# Mutating a minibinder against L-threonylcarbamoyladenylate synthase

Target, from Bacteria candidate phyla: MRSIPASSQAIDEALAVLQSGGIVAHATETCYGLACDLTNVRAVERIFTVKERPYTSPVNALFHSVEATEEWVEWTEEARALAAAHLPGPLTIILPLRPQRAGSIFPSPSPSPSPMLGIRISPHPIAMELSKRYPKPISTTSANRTSLAEGYSVAEILEQFAGRKAQPDLCIDSGILEFQPPSTIVTFERGTMEIVRQGSVCLELEP

Starting binder, 69 residues: DRYRRLRRFLRRRYGRYEDDFEDDFRRFRRYRRERYGDGGRTDEEYYLEYFRERFPQYREDDEVREILR

Predicted structure:
Amino acid sequence: MRSIPASSQAIDEALAVLQSGGIVAHATETCYGLACDLTNVRAVERIFTVKERPYTSPVNALFHSVEATEEWVEWTEEARALAAAHLPGPLTIILPLRPQRAGSIFPSPSPSPSPMLGIRISPHPIAMELSKRYPKPISTTSANRTSLAEGYSVAEILEQFAGRKAQPDLCIDSGILEFQPPSTIVTFERGTMEIVRQGSVCLELEP
Amino acid sequence: DRYRRLRRFLRRRYGRYEDDFEDDFRRFRRYRRERYGDGGRTDEEYYLEYFRERFPQYREDDEVREILR
């Protein structure tokens, strides 16, 4: 895994890595994340291999705006209001994929009868620039192996993956991250908001 | 024991997110140790704090209250 300091050149290299089906480690406002092109089947398979996770784990995508998500997911009035209040920010909104797009993001055929996509719009400059400039959905997941603590620094990420065949290709070094609570996760799988996990964004708990 | 029971409670409801929750717990525990010192605290004690902070929607859940009895 190569590591380069955050810069406009680092963004250019990361976009080329994504285009070739590679994996980029990069900062978000909550932790370092792993990105790949979600429309590239081999890249998606590599993310699960790198993470040592079952392929059935939830997938989150990084977008630069709500408008950029509209061709991919089905919004409700409630979900839009939530997004307007809290995005960009540490909130993950899980919404149904539009049927015409499900084949573009997951290997076809999809094993899920109602595929869902987690939406993240990170205010971190690197995450924003990658999602703004890459023309396809990119993944976002924590930059760690399963059962290992995630690192707040590139040194920890490099050490965790050292010598492994399945590892990220490029890391954009944004320095040591300050601890932040994770994103709050909500799902609209059943048509109305359900809180999966309370994180940085405090949401009303009354049903 | 409560650590395992609470993890099982979450897995039953949100099994798809189990890995994310475990990563989050490890990060939460690391942060608390670094900021406030370890003080001999067990994983169960850290997990109870973690659960209370991350899953307040279950504060009044009958099964959760039984686990914590």

The target site combines strand residues, including Ile94 and Ile195 to Arg197, with loops carrying Arg53, Pro58, Asn144 to Glu150, Tyr152 and Phe179. The binder meets it mainly through helix 2, the end of helix 3 and adjoining loops. All structures and binding outcomes here are predictions, with no affinity measurements behind them.

## R54Y

In binder helix 3, Arg54 rests against target Pro182 and Arg197 and shares a backbone hydrogen bond with Gln198. Changing it to tyrosine is predicted to diminish binding. Tyr54 keeps those contacts, but binder Phe21 leaves target Arg197 and binder Arg27 leaves target Tyr152, suggesting that the ring unsettles helix 2.

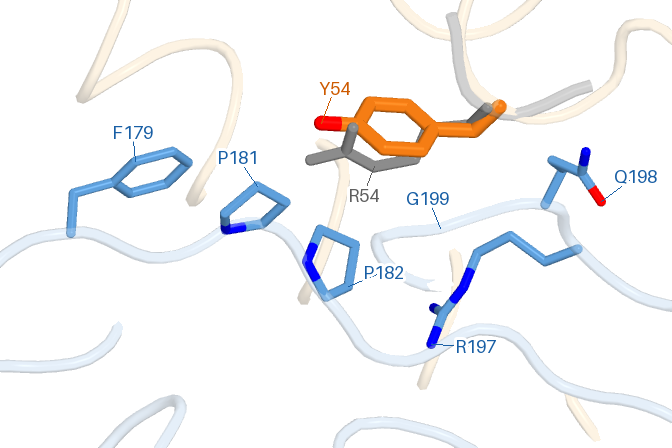
R54Y near target Pro182, Arg197 and Gln198, with the old side chain gray, the new one orange and target residues blue. Each close-up shows one of several predicted models, with close polar atoms joined by dashes; only those that persist from model to model count as bonds in the text.

## R30Y

Arg30, in binder helix 2, forms a salt bridge with target Glu156. With tyrosine here, predicted binding is about unchanged, and the starting design remains the running best. Tyr30 finds no lasting partner, so the bridge appears dispensable.

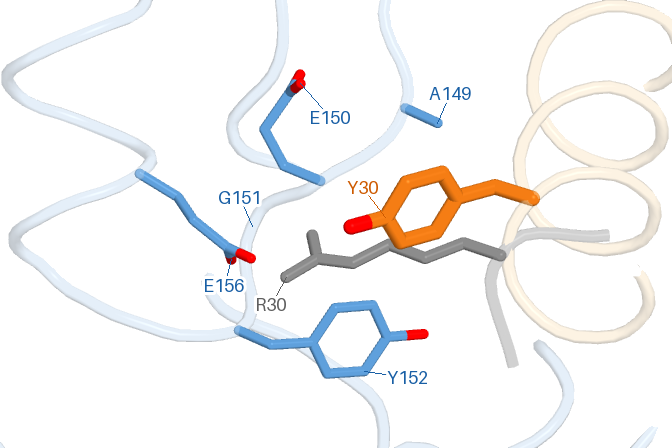
R30Y near target Tyr152 and Glu156.

## Y17F

Binder Tyr17, early in helix 2, nestles against target Pro58, Ile94 and Val196. Removing its hydroxyl is disfavored by the calculation. The binder adopts a different pose, with Phe17 against target Ile195, Gln198 and Leu205. The hydroxyl may help specify the original placement, though the contacts do not show how.

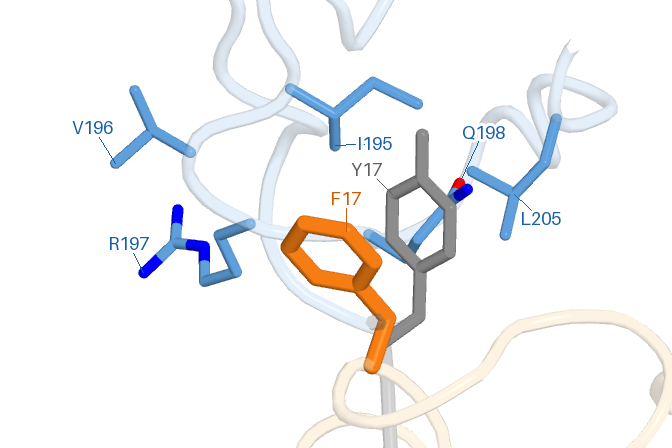
Y17F with target Ile195, Gln198 and Leu205, the old binder overlaid on the new pose.

## R16L, D23F and R54K

Binder Arg16 touches target Pro58, Asp23 pairs with target Arg53 and hydrogen-bonds to Asn144, and Arg54 lies against target Pro182 and Arg197. The candidate carrying all three mutations comes out far behind in the prediction. It cannot be placed reliably on the target. Phenylalanine may suit the polar surroundings of position 23 poorly, but no mutation can be blamed individually.

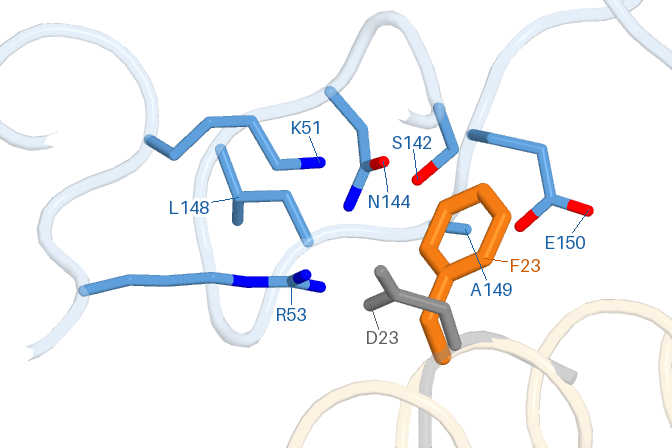
D23F near target Arg53 and Asn144, overlaid on the earlier design's pose.

## D24E

Asp24, in binder helix 2, sits against target Pro182 and forms a salt bridge with Arg197. Lengthening it to glutamate is predicted to be severely damaging. Glu24 only grazes target Arg197 and Gln198. Since the charge is the same, the interaction probably depends on aspartate's shorter reach.

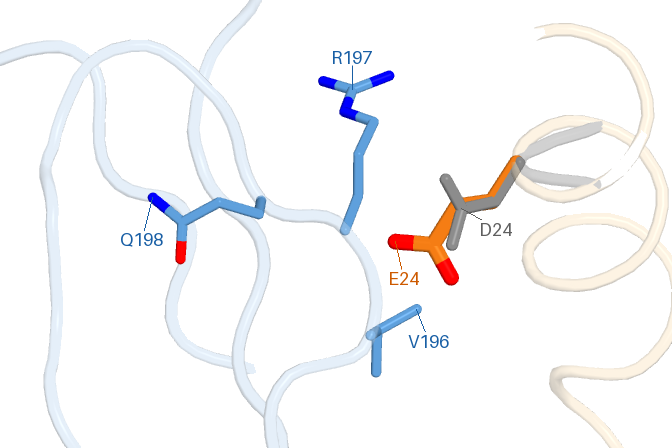
D24E with target Arg197 and Gln198, the old binder overlaid on the new pose.

## D24E, R27Q and R30K

Binder Asp24, Arg27 and Arg30 form salt bridges with target Arg197, Glu150 and Glu156, respectively, and Arg27 also contacts target Tyr152 and Phe179. The calculation strongly disfavors this combination, and no dependable pose emerges. D24E, already costly alone, could be explanation enough.

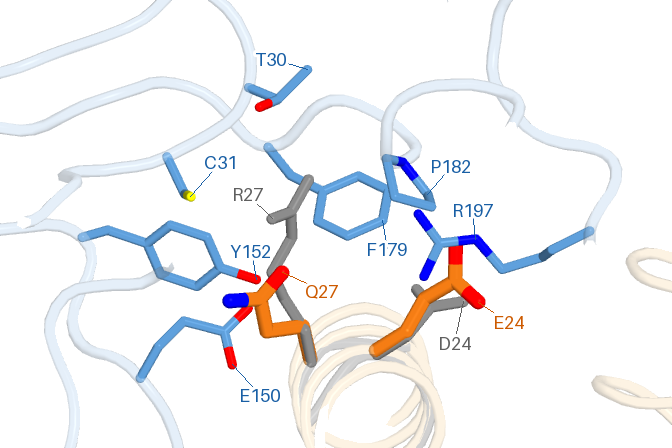
R27Q and D24E near target Glu150, Phe179 and Arg197, overlaid on the earlier design's pose.

## R16P, D23S and Y31H

Along binder helix 2, Arg16 touches target Pro58, Asp23 engages target Arg53 and Asn144, and Tyr31 leans on target Phe179. Together these mutations are predicted to boost binding, and all three enter the running best.

Pro16 brushes the target's Pro58 loop, and His31 stays against Phe179. Ser23 gives up the salt bridge but hydrogen-bonds to target Asn144 and the Leu148 backbone. A small hydroxyl may fit this loop well, and proline often suits a helix start, but their contributions cannot be separated.

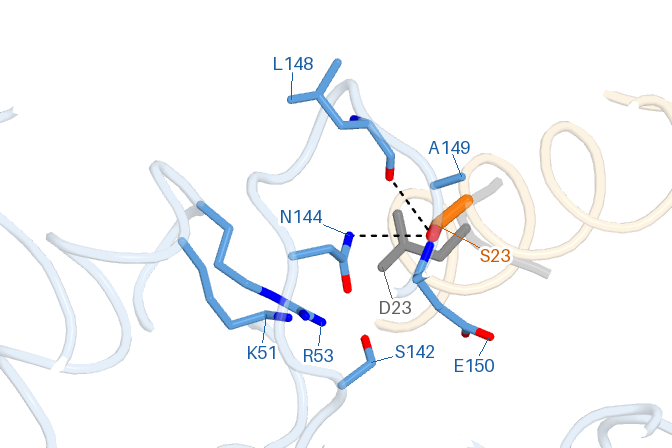
D23S near target Arg53, Asn144 and Leu148.

## R27T

Binder Arg27 spans target Glu150, Tyr152 and Phe179, with a salt bridge to Glu150 and hydrogen bonds to Tyr152 and the Thr30 and Gln180 backbones. Threonine comes out ahead in the prediction and is carried forward.

Thr27 keeps both aromatic contacts and hydrogen-bonds to the target's Glu150 backbone. Binder Glu22 and Ser23 gain contacts with target Ser147. A compact polar residue plausibly lets the helix settle against this loop, even though binder Asp24 now lies near the like-charged target Glu150.

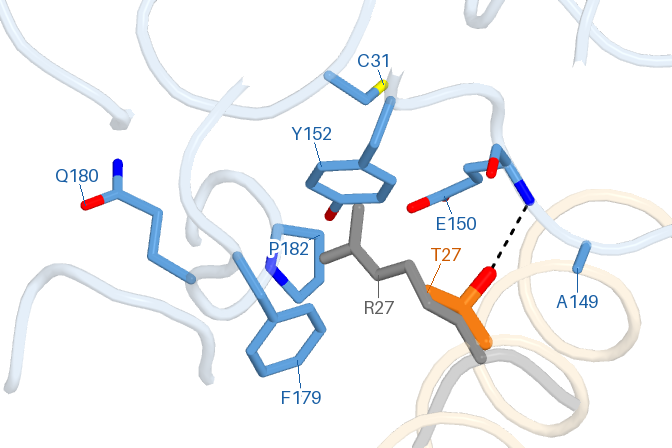
R27T near target Glu150, Tyr152 and Phe179.

## E22A

Glu22, in binder helix 2, touches target Ser147. Alanine is predicted to be tolerated, with no clear gain, so Glu22 stays. Ala22 makes the same contact, which apparently needs neither charge nor length.

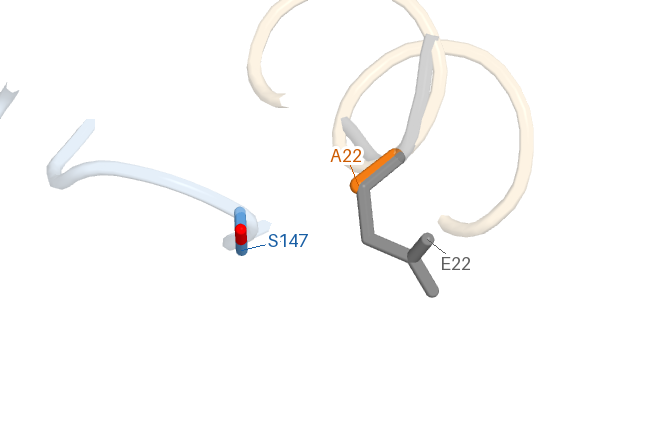
E22A beside target Ser147.

## E22D, S23G and R26E

Binder Glu22 touches target Ser147, while Ser23 hydrogen-bonds to target Asn144 and the Ser147 and Leu148 backbones. Binder Arg26 also bonds to the Ser147 backbone and lies along Leu148 and Ala149. Mutating all three is predicted to diminish binding.

Asp22 still meets Ser147, but Gly23 only skims the loop and Glu26 retains just Ala149. Binder Pro16 and Tyr17 also leave target Pro58. The lost loop hydrogen bonds are a likely cause, although the mutations are not separated here.

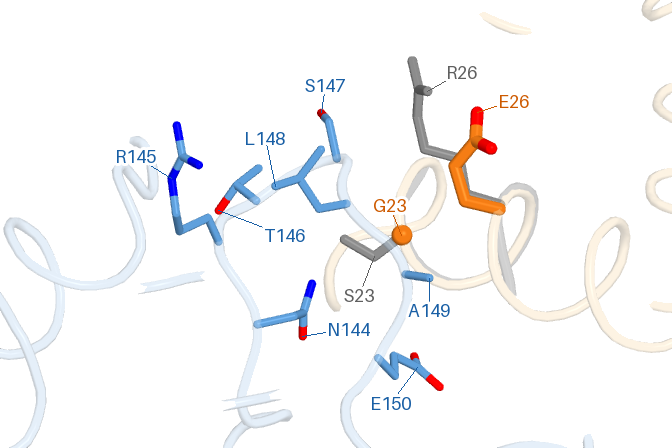
S23G and R26E along the target loop from Asn144 to Glu150.

## R30K

Binder Arg30 now hydrogen-bonds to the target's Glu150 backbone as well as pairing with Glu156. Lysine leaves the prediction essentially level and is not adopted. It keeps the salt bridge without the backbone bond, consistent with a permissive position.

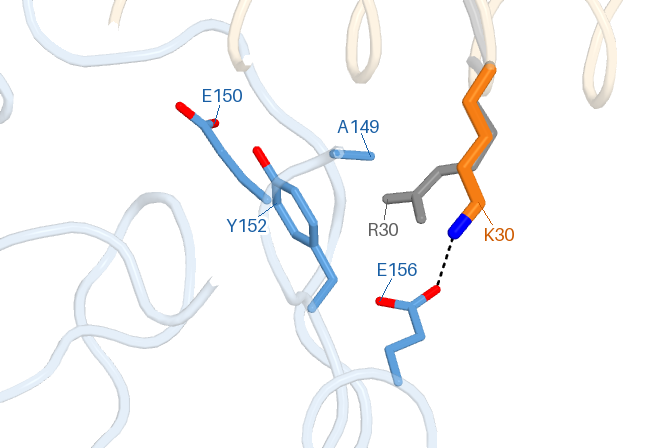
R30K near target Glu150 and Glu156.

## D19E

Asp19, in binder helix 2, hydrogen-bonds to target Thr146. The calculation shows no clear preference for glutamate, and the running best stands. Glu19 keeps that bond and also reaches target Ser147 and Pro54, so added contacts need not improve predicted binding.

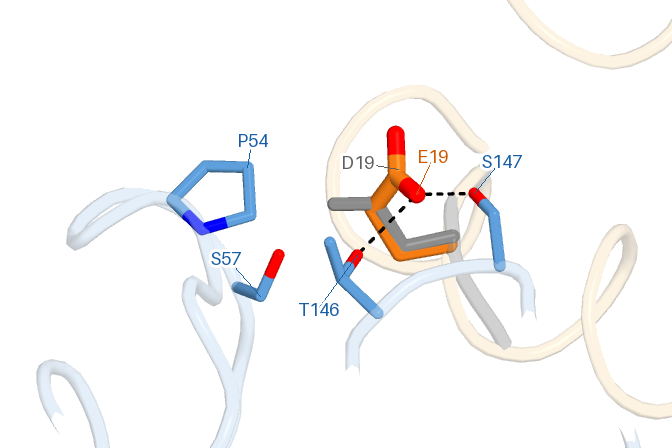
D19E near target Pro54, Thr146 and Ser147.

## T27P

Binder Thr27 bonds to the target's Glu150 backbone and sits against Tyr152 and Phe179. Proline here is predicted to diminish binding sharply. Pro27 retains the aromatic contacts but loses the hydrogen bond, and binder Asp20 parts from target Arg53. Lacking a backbone NH, proline probably distorts the middle of the helix.

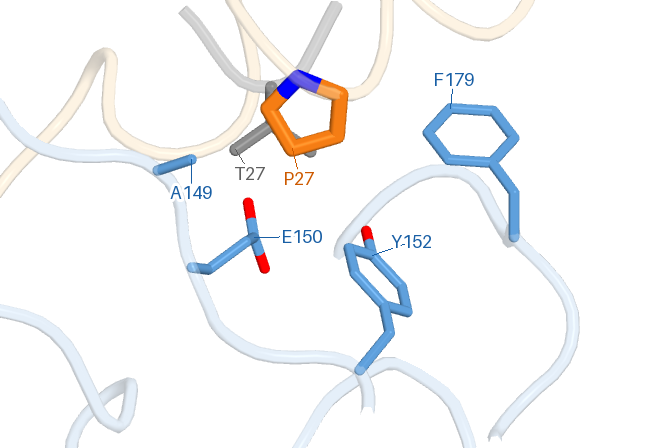
T27P near target Ala149, Tyr152 and Phe179.

## P56I

Pro56, in the loop after binder helix 3, contacts target Gln198 and Leu205. Isoleucine is predicted to be tolerated but offers no advantage, so proline remains. Ile56 touches only Gln198, suggesting that the Leu205 contact matters little.

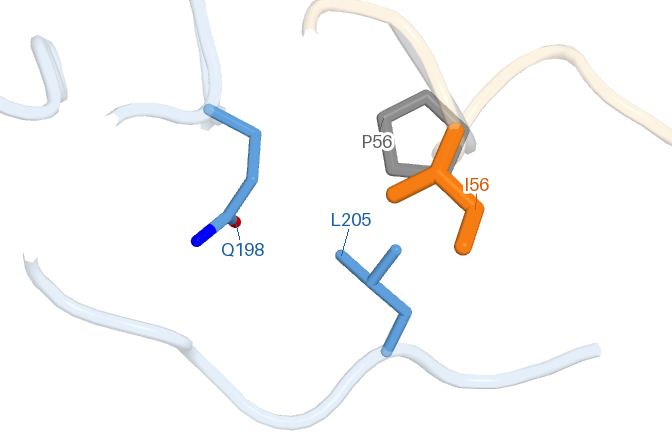
P56I near target Gln198 and Leu205.

## E22D

This candidate shortens binder Glu22, the neighbor of target Ser147, to aspartate. Predicted binding hardly moves, and the running best is unchanged. Asp22 preserves the contact, which points to S23G, R26E or both as the cost in the earlier combination.

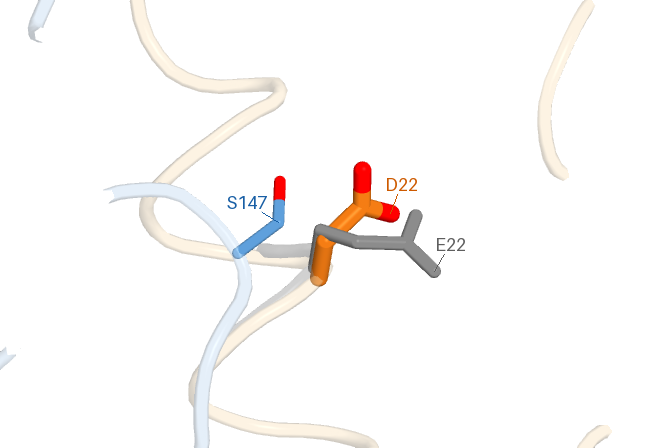
E22D beside target Ser147.

## F21N

Phe21, in binder helix 2, lies against target Val196 and Arg197. Asparagine is heavily disfavored by the calculation. Asn21 scarcely reaches Arg197, and binder Tyr17 loses target Pro58 and Ile185. The large nonpolar ring likely anchors this end of the helix in a way a small amide cannot.

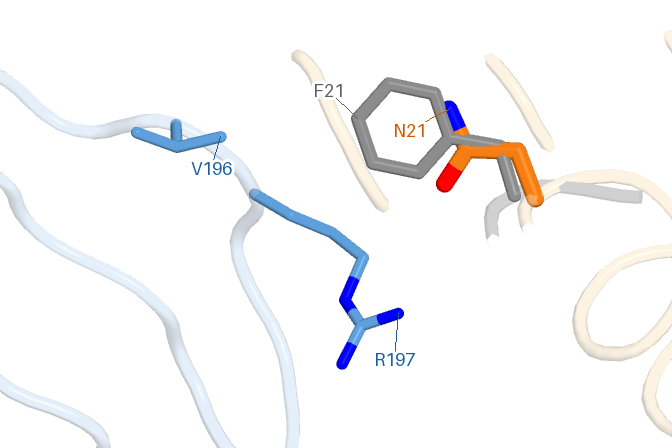
F21N near target Val196 and Arg197.

## The resulting design

The best design carries R16P, D23S, R27T and Y31H. It comes out far ahead of the start in the prediction, with a confidently modelled interface.

Final sequence: DRYRRLRRFLRRRYGPYEDDFESDFRTFRRHRRERYGDGGRTDEEYYLEYFRERFPQYREDDEVREILR

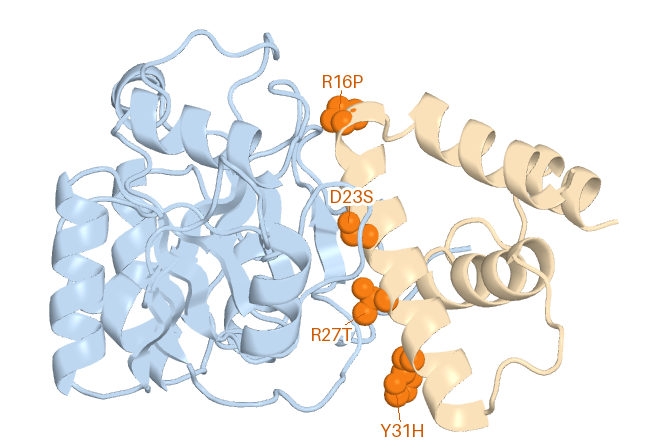
The final complex, with the target pale blue, the binder pale orange and side chains that differ from the start as orange spheres.

## What this target wants

The predictions favor an interface built on binder helix 2. Tyr17 covers target Pro58, Ile94, Ile185 and Val196, Phe21 supplies a large nonpolar ring against target Val196 and Arg197, and Asp24 offers a short acid to Arg197. Along the target loop from Asn144 to Glu150, they favor small hydroxyl side chains: threonine at binder position 27 and, on evidence from combined mutations only, serine at 23, with Arg26 alongside. Binder Pro16 and His31 belong to the favored design but are never tested alone.

Binder positions 19, 22, 30 and 56 accept the substitutions tried. The calculations argue against lengthening Asp24, putting a small polar residue at 21, removing the Tyr17 hydroxyl, placing proline at 27 or exchanging Arg54 for tyrosine.